Client: What stands out about the site on this bacterial acylphosphatase?

Consultant: A tryptophan on one of its helices, whose broad indole ring lies among the binder's side chains. Which sequences are we working with?

Client: The target is: MNAGVKIVVTGVVTGVGFRWFVMRTAEKLGVTGKVRNRFNGSVEIEAEGKRNALEALVGEVRIGPRMASIRGVNVEWVPYEGKFKNFDVAF

The starting binder, a nanobody, is: QVQLQESGGGLVQAGGSLRLSCVASGRTDGLGYNVWFRQAPGKERKFVAAIDDRGSFYAESVKGRFTISRDNAKNTVHLQMNSLKPEDTAVYYCHSDDFLRRREYWGKGTQVTVSS

This is the structural model for those sequences.
Amino acid sequence: MNAGVKIVVTGVVTGVGFRWFVMRTAEKLGVTGKVRNRFNGSVEIEAEGKRNALEALVGEVRIGPRMASIRGVNVEWVPYEGKFKNFDVAF
Amino acid sequence: QVQLQESGGGLVQAGGSLRLSCVASGRTDGLGYNVWFRQAPGKERKFVAAIDDRGSFYAESVKGRFTISRDNAKNTVHLQMNSLKPEDTAVYYCHSDDFLRRREYWGKGTQVTVSS
Repeated sequence: MNAGVKIVVTGVVTGVGFRWFVMRTAEKLGVTGKVRNRFNGSVEIEAEGKRNALEALVGEVRIGPRMASIRGVNVEWVPYEGKFKNFDVAF
Repeated sequence: QVQLQESGGGLVQAGGSLRLSCVASGRTDGLGYNVWFRQAPGKERKFVAAIDDRGSFYAESVKGRFTISRDNAKNTVHLQMNSLKPEDTAVYYCHSDDFLRRREYWGKGTQVTVSS
């Protein structure tokens, strides 16, 4: 079953390879979407794909790359819209 | 501080090749990821390729045509671009995360123009 998810990660999460960690994970799991650094220092992820792949993505995001210090992960499940062709970095 | 400087851009015919280089200087001891982005006129900046100690990763649009590599002795990252297409026309930017200082750095960019 296809789903969508919005994830916001807070903490020391920019400048630590977080976006690249997410990009690599998303490719492995076969999900589409985008990831961006926000000006307030958080990382925002929007992804679509199979529900179980998205759950795995959320699990990996809660771990993060070694250099990150994660304070919080907010997860919002949303309807699948089919709006992404690949997984990319947004600005 | 870290400075990133790209080189190797230019004008090339479709089907041709270019090799971009990005040289890092300054306090480079914290750099963990090396990344190429590109920005076509009027478009948002897009991911192209990245490399770290675990390997390389590519945007779908360039897989099989582009190869990222790193020469740690020279603090240099390369992007070998083969089978170039007009849609590869863009300014290519080098980018890196500094894990020790929790900072990101960008080069000034190098223009790649692919004519048909």

Consultant: Numbering runs sequentially along each chain, with no antibody scheme. The structures and every effect on binding discussed here come from computation, not experiment.

The target's tryptophan is Trp20, and the binder's Tyr33, Val35, Phe37 and Phe47 surround it. The binder's CDR3 meets the target's Val12 to Gly17 loop and Arg19, its CDR2 faces Met23 and Arg24, and its framework covers Phe91. Each mutant is compared with the incumbent, the best design so far.

Client: What does Y33K do in CDR1?

Consultant: It ranks far lower. The tyrosine rests against the target's Gly17 and Trp20, whereas with lysine the binder cannot be placed reliably. A flexible, charged chain is probably a poor substitute for a ring there.

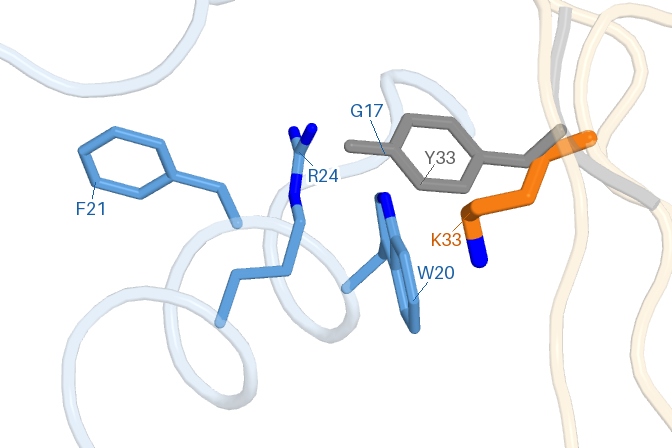
Y33K near the target's Gly17, Trp20, Phe21 and Arg24, with the old side chain gray, the new one orange and target residues blue. Dashes in these pictures mark polar contacts in a single prediction; a bond that most other predictions lack is treated as absent in the text.

Client: And G55K, in CDR2?

Consultant: Predicted binding is much weaker. The glycine only grazes the target's Arg24, and the lysine mutant yields no trustworthy model of the complex. Repulsion between the positive charges is a plausible cause.

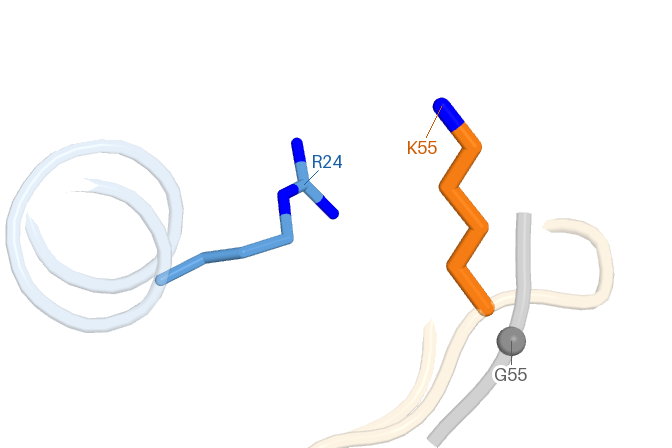
G55K beside the target's Arg24.

Client: How does Y33F fare?

Consultant: It is predicted to bind more weakly. Phenylalanine stays against the target's Trp20 but loses the contact with Gly17. The missing hydroxyl may supply that extra reach in this design.

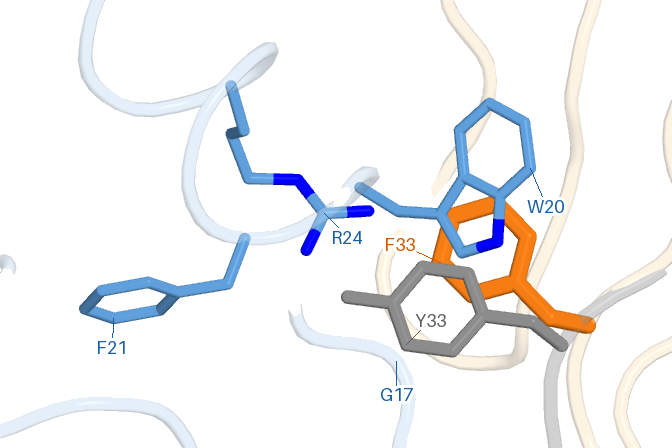
Y33F with the target's Gly17, Trp20, Phe21 and Arg24.

Client: What about D97E, in CDR3?

Consultant: That ranks higher and becomes the incumbent. Aspartate forms a salt bridge with the target's Arg19 and a hydrogen bond to the Gly17 backbone. Glutamate trades these for backbone bonds to Gly15 and Val16, while still touching Gly15 and bonding to Trp20. Backbone amides are good partners for a carboxylate, and the longer chain may reach them better here. Other contacts shift too: the binder's Arg102 gains a bond to the target's Thr14 backbone, while its His95 loses one to Arg19.

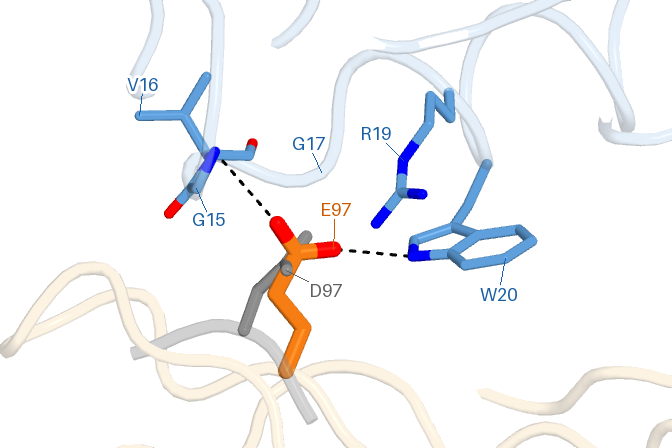
D97E with the target's Gly15, Val16, Gly17, Arg19 and Trp20.

Client: What happens with E104L, also in CDR3?

Consultant: It is predicted to stabilize the complex, so it is carried forward. Glutamate's salt bridge with the target's Arg19 disappears, and leucine only brushes Gly15, Arg19 and Asn37. The binder's His95 regains its bond to Arg19, though Arg102 loses the one to Thr14. Burying a charge costs energy, and the salt bridge may not have repaid that cost.

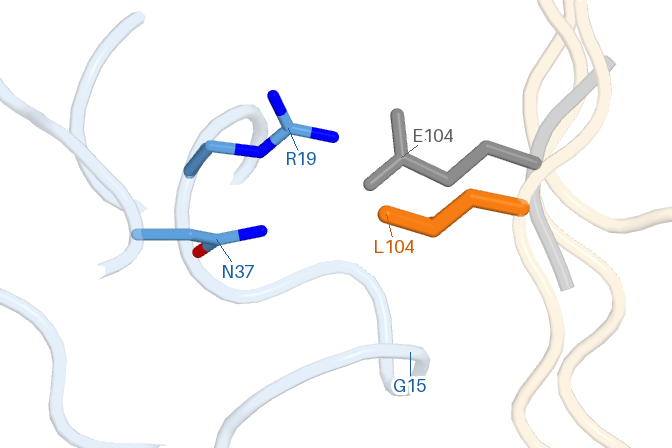
E104L near the target's Gly15, Arg19 and Asn37.

Client: And R103E, next door?

Consultant: The edit is predicted to be neutral, and the incumbent stays. Neither side chain makes a lasting contact with the target, which probably explains why reversing the charge matters so little.

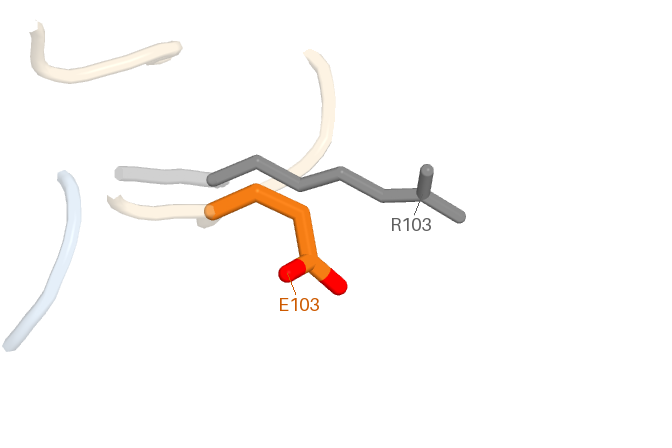
R103E, with no target residue close enough to be drawn.

Client: What does L104S give?

Consultant: It ranks far lower. Leucine's light contacts with the target's Gly15, Arg19 and Asn37 vanish. The binder also loses its His95 bond to Arg19, its Phe37 contact with Val89 and its Arg45 contact with Phe91. Leucine's nonpolar bulk may support the surrounding interface in a way that a small, polar serine cannot.

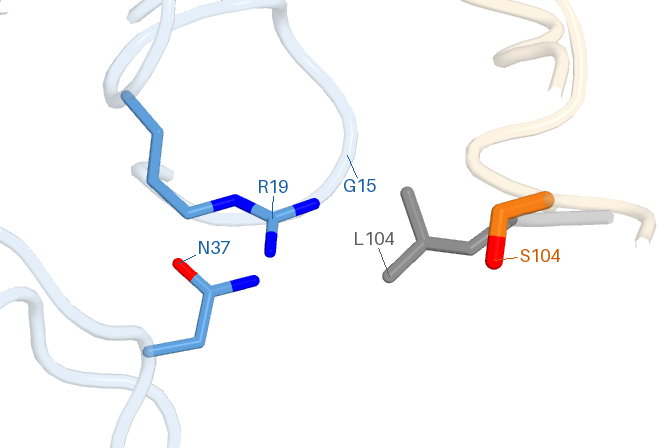
L104S with the target's Gly15, Arg19 and Asn37.

Client: How about S56G, in CDR2?

Consultant: Predicted binding is essentially unchanged, so serine stays. Both residues merely skim the target's Arg24, and the hydroxyl appears to add little.

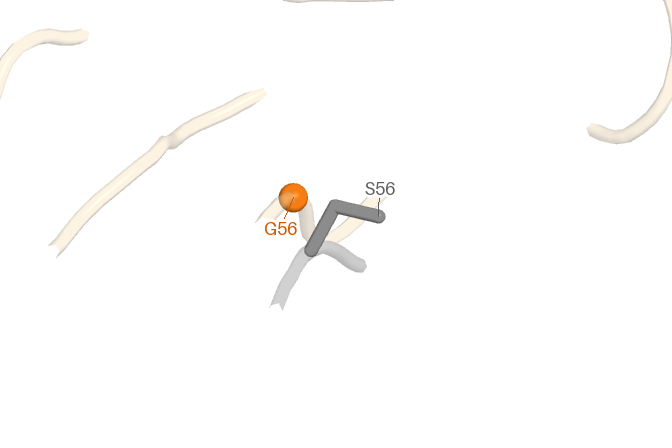
S56G, with no target residue near enough to show.

Client: And F99W, in CDR3?

Consultant: It ranks level with the incumbent and is not kept. Phenylalanine lies against the target's Gly15, Val16, Gly17 and Met67. Tryptophan retains only Val16 and Gly17, while the binder's Arg102 picks up Val16. Either ring seems able to cover the middle of this loop.

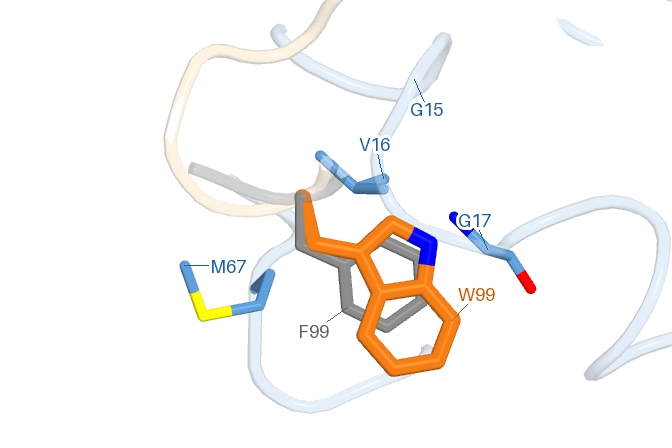
F99W with the target's Gly15, Val16, Gly17 and Met67.

Client: What is the outcome of G55D?

Consultant: This mutant is predicted to bind more tightly and takes over as incumbent. Glycine's backbone hydrogen bond to the target's Arg24 gives way to a salt bridge, a pairing that fits lysine's poor showing here. The binder's Ala50 also meets Trp20 and its Arg102 meets Val16, although its Lys63 loses a salt bridge with Glu27 and its Glu97 a bond to Val16.

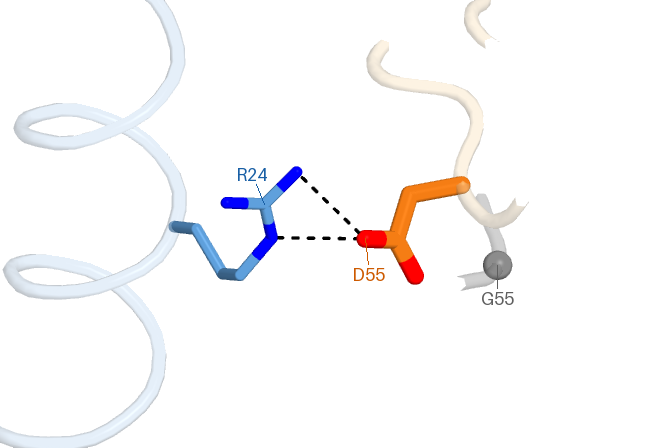
G55D beside the target's Arg24.

Client: What does R103E do on this new background?

Consultant: It leaves the ranking where it is and is set aside. Arginine and glutamate each just graze the target's Gly15, which offers no charged partner.

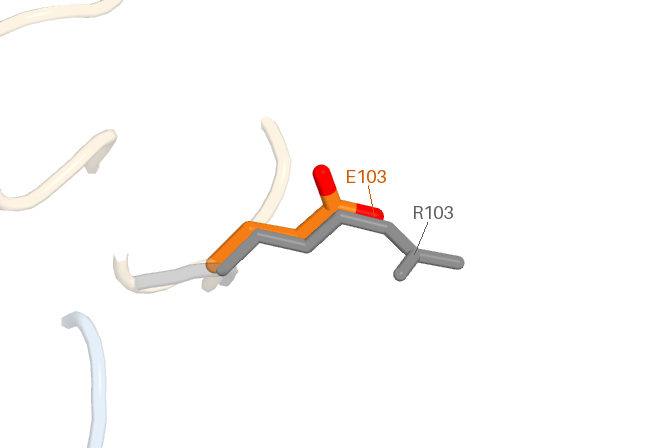
R103E, with no target residue within drawing distance.

Client: And D98N, in CDR3?

Consultant: It is predicted to be deleterious. Both side chains make only glancing contact with the target's Gly15, and the binder's Glu97 even recovers its bond to the Val16 backbone. The contacts don't explain this result.

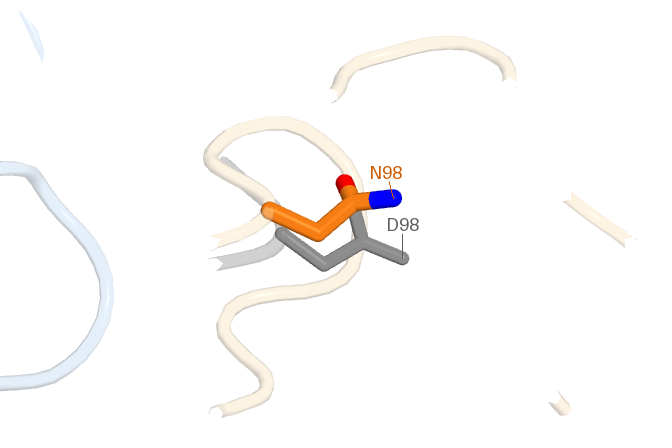
D98N, with no target residue close enough to appear.

Client: How does D52G fare, in CDR2?

Consultant: Predicted binding is stronger, making this the incumbent. Aspartate has a salt bridge with the target's Arg24, while glycine has no persistent contact. With the binder's Asp55 already pairing with that arginine, a neighbouring acid may be redundant or repel it. Glycine might also let the loop settle better.

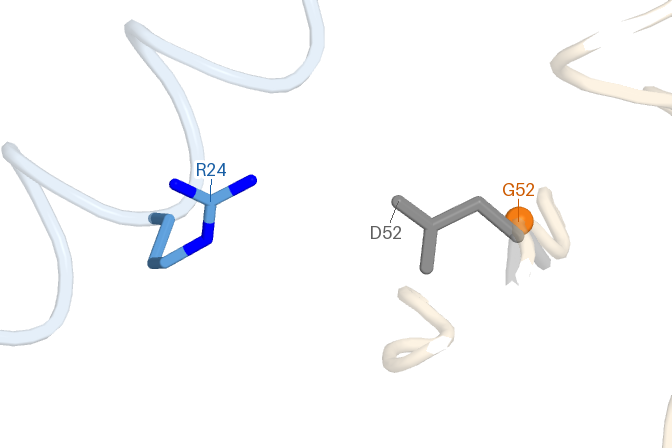
D52G near the target's Arg24.

Client: What about L104F?

Consultant: It ranks lower. Phenylalanine presses against the target's Thr14 and Gly15, where leucine lightly touches Gly15, Arg19 and Asn37. More contact is not automatically useful, and the rigid ring may fit this space less comfortably.

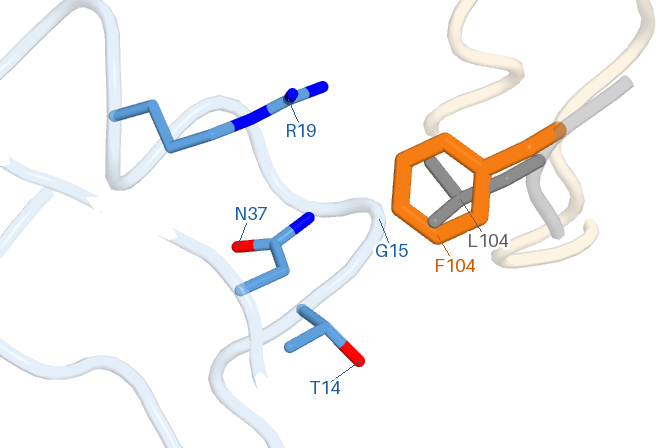
L104F with the target's Thr14, Gly15, Arg19 and Asn37.

Client: What does Y33F do now?

Consultant: This time it is predicted to be neutral, and tyrosine remains. In this incumbent, tyrosine lies against the target's Trp20 alone, as does phenylalanine. With no Gly17 contact left to lose, the hydroxyl seems dispensable.

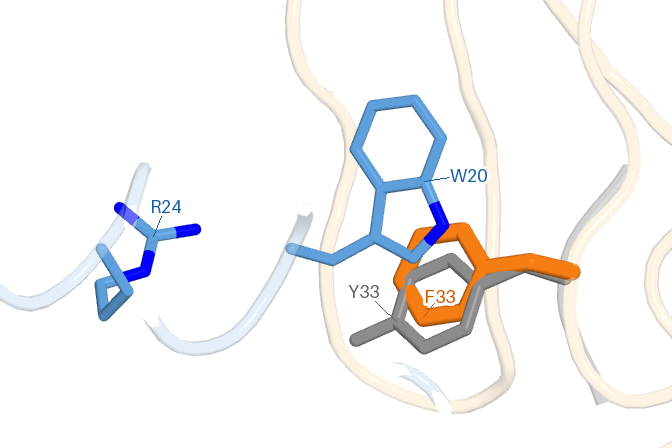
Y33F with the target's Trp20 and Arg24.

Client: And D55Y?

Consultant: The mutant ranks about the same, so aspartate is retained. The salt bridge with the target's Arg24 is replaced by a ring lying against that side chain. Aromatic rings pair well with arginine, so this may be an equally good way to engage it.

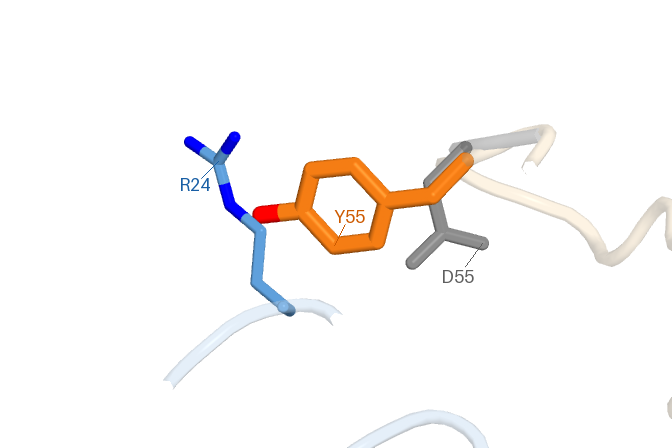
D55Y beside the target's Arg24.

Client: What happens with the reversion E97D?

Consultant: Predicted binding hardly changes, and glutamate stays. Both acids now bond to the backbone of the target's Gly15, Val16 and Gly17, form a salt bridge with Arg19 and bond to Trp20. With aspartate, the binder's Phe99 also touches Met67. Glutamate's earlier advantage apparently depends on the surrounding residues.

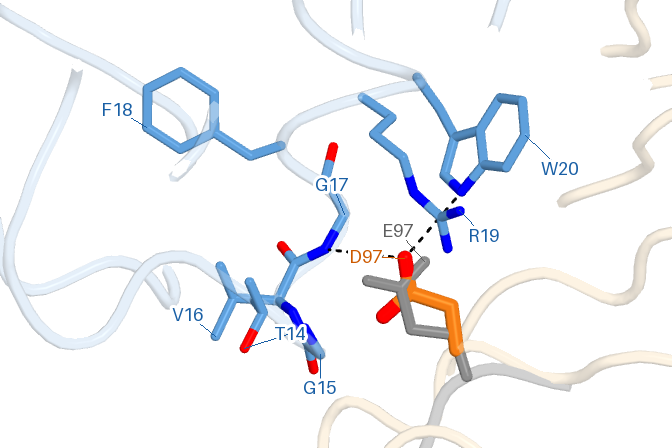
E97D with the target's residues from Thr14 to Trp20.

Client: How about R103K?

Consultant: It ranks alongside the incumbent and is not adopted. Lysine, like arginine, only skirts the target's Gly15, so the position again looks tolerant.

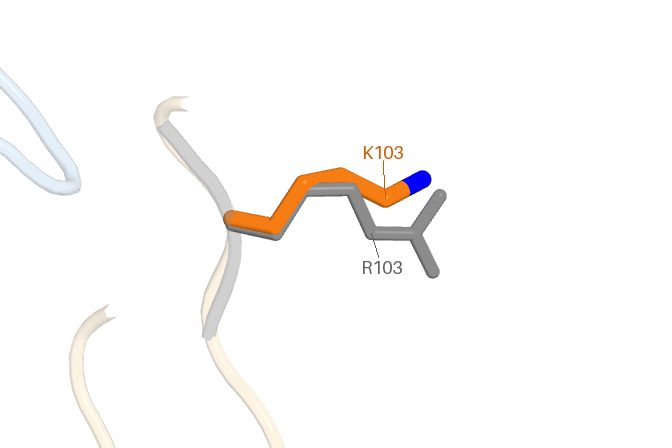
R103K, with no target residue near enough to be drawn.

Client: And Y33R?

Consultant: It is predicted to destabilize the complex. Arginine still lies against the target's Trp20, but it brings a positive charge close to Arg24. That repulsion is a likely cause and could also contribute to lysine's result here.

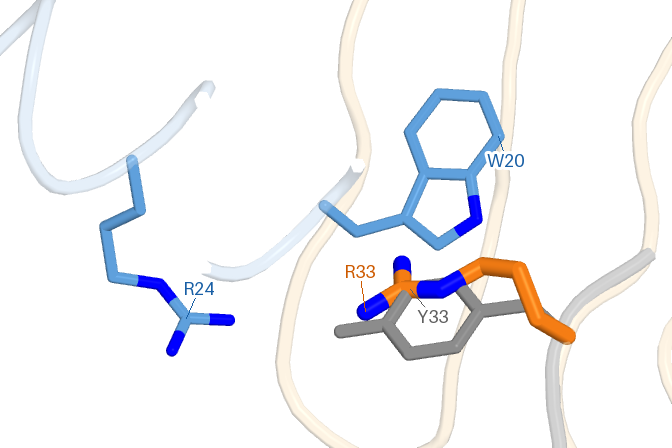
Y33R with the target's Trp20 and Arg24.

Client: Which design is best overall?

Consultant: The one carrying D52G, G55D, D97E and E104L. It ranks far higher than the start, and its interface is predicted with confidence.

Its sequence is: QVQLQESGGGLVQAGGSLRLSCVASGRTDGLGYNVWFRQAPGKERKFVAAIGDRDSFYAESVKGRFTISRDNAKNTVHLQMNSLKPEDTAVYYCHSEDFLRRRLYWGKGTQVTVSS

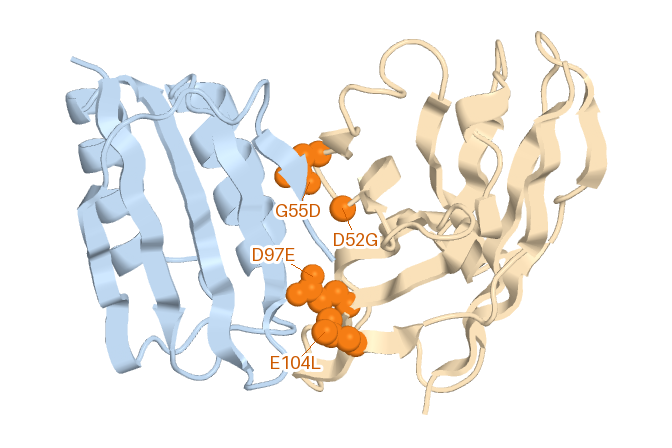
The final complex, with the target pale blue, the binder pale orange and the side chains that differ from the start as orange spheres.

Client: So what does this target want from a binder?

Consultant: The predictions favor a nonpolar, largely aromatic surround for the target's Trp20, supplied by the binder's Tyr33, Val35, Phe47, Ala50 and Phe57. Of these, only position 33 is probed, and it prefers an aromatic ring. The binder's Phe37, Arg45 and Trp106 cover the target's Phe91, also without being varied.

At the target's Gly15 to Gly17 loop, the models place an acid at binder position 97 to engage the backbone, Arg19 and Trp20, and either acid serves in the final setting. Binder position 99 accepts phenylalanine or tryptophan, 104 does best with leucine, and 98 favors aspartate over asparagine. For the target's Arg24, aspartate or tyrosine works at binder position 55, and with Asp55 present, glycine is favored at 52. Binder positions 56 and 103 tolerate the changes tried.

The predictions argue against a positive charge at binder positions 33 and 55, near the target's Arg24, and against serine, phenylalanine or the original glutamate at 104. They also warn against keeping a salt bridge for its own sake, since giving up those at binder positions 52 and 104 strengthens predicted binding.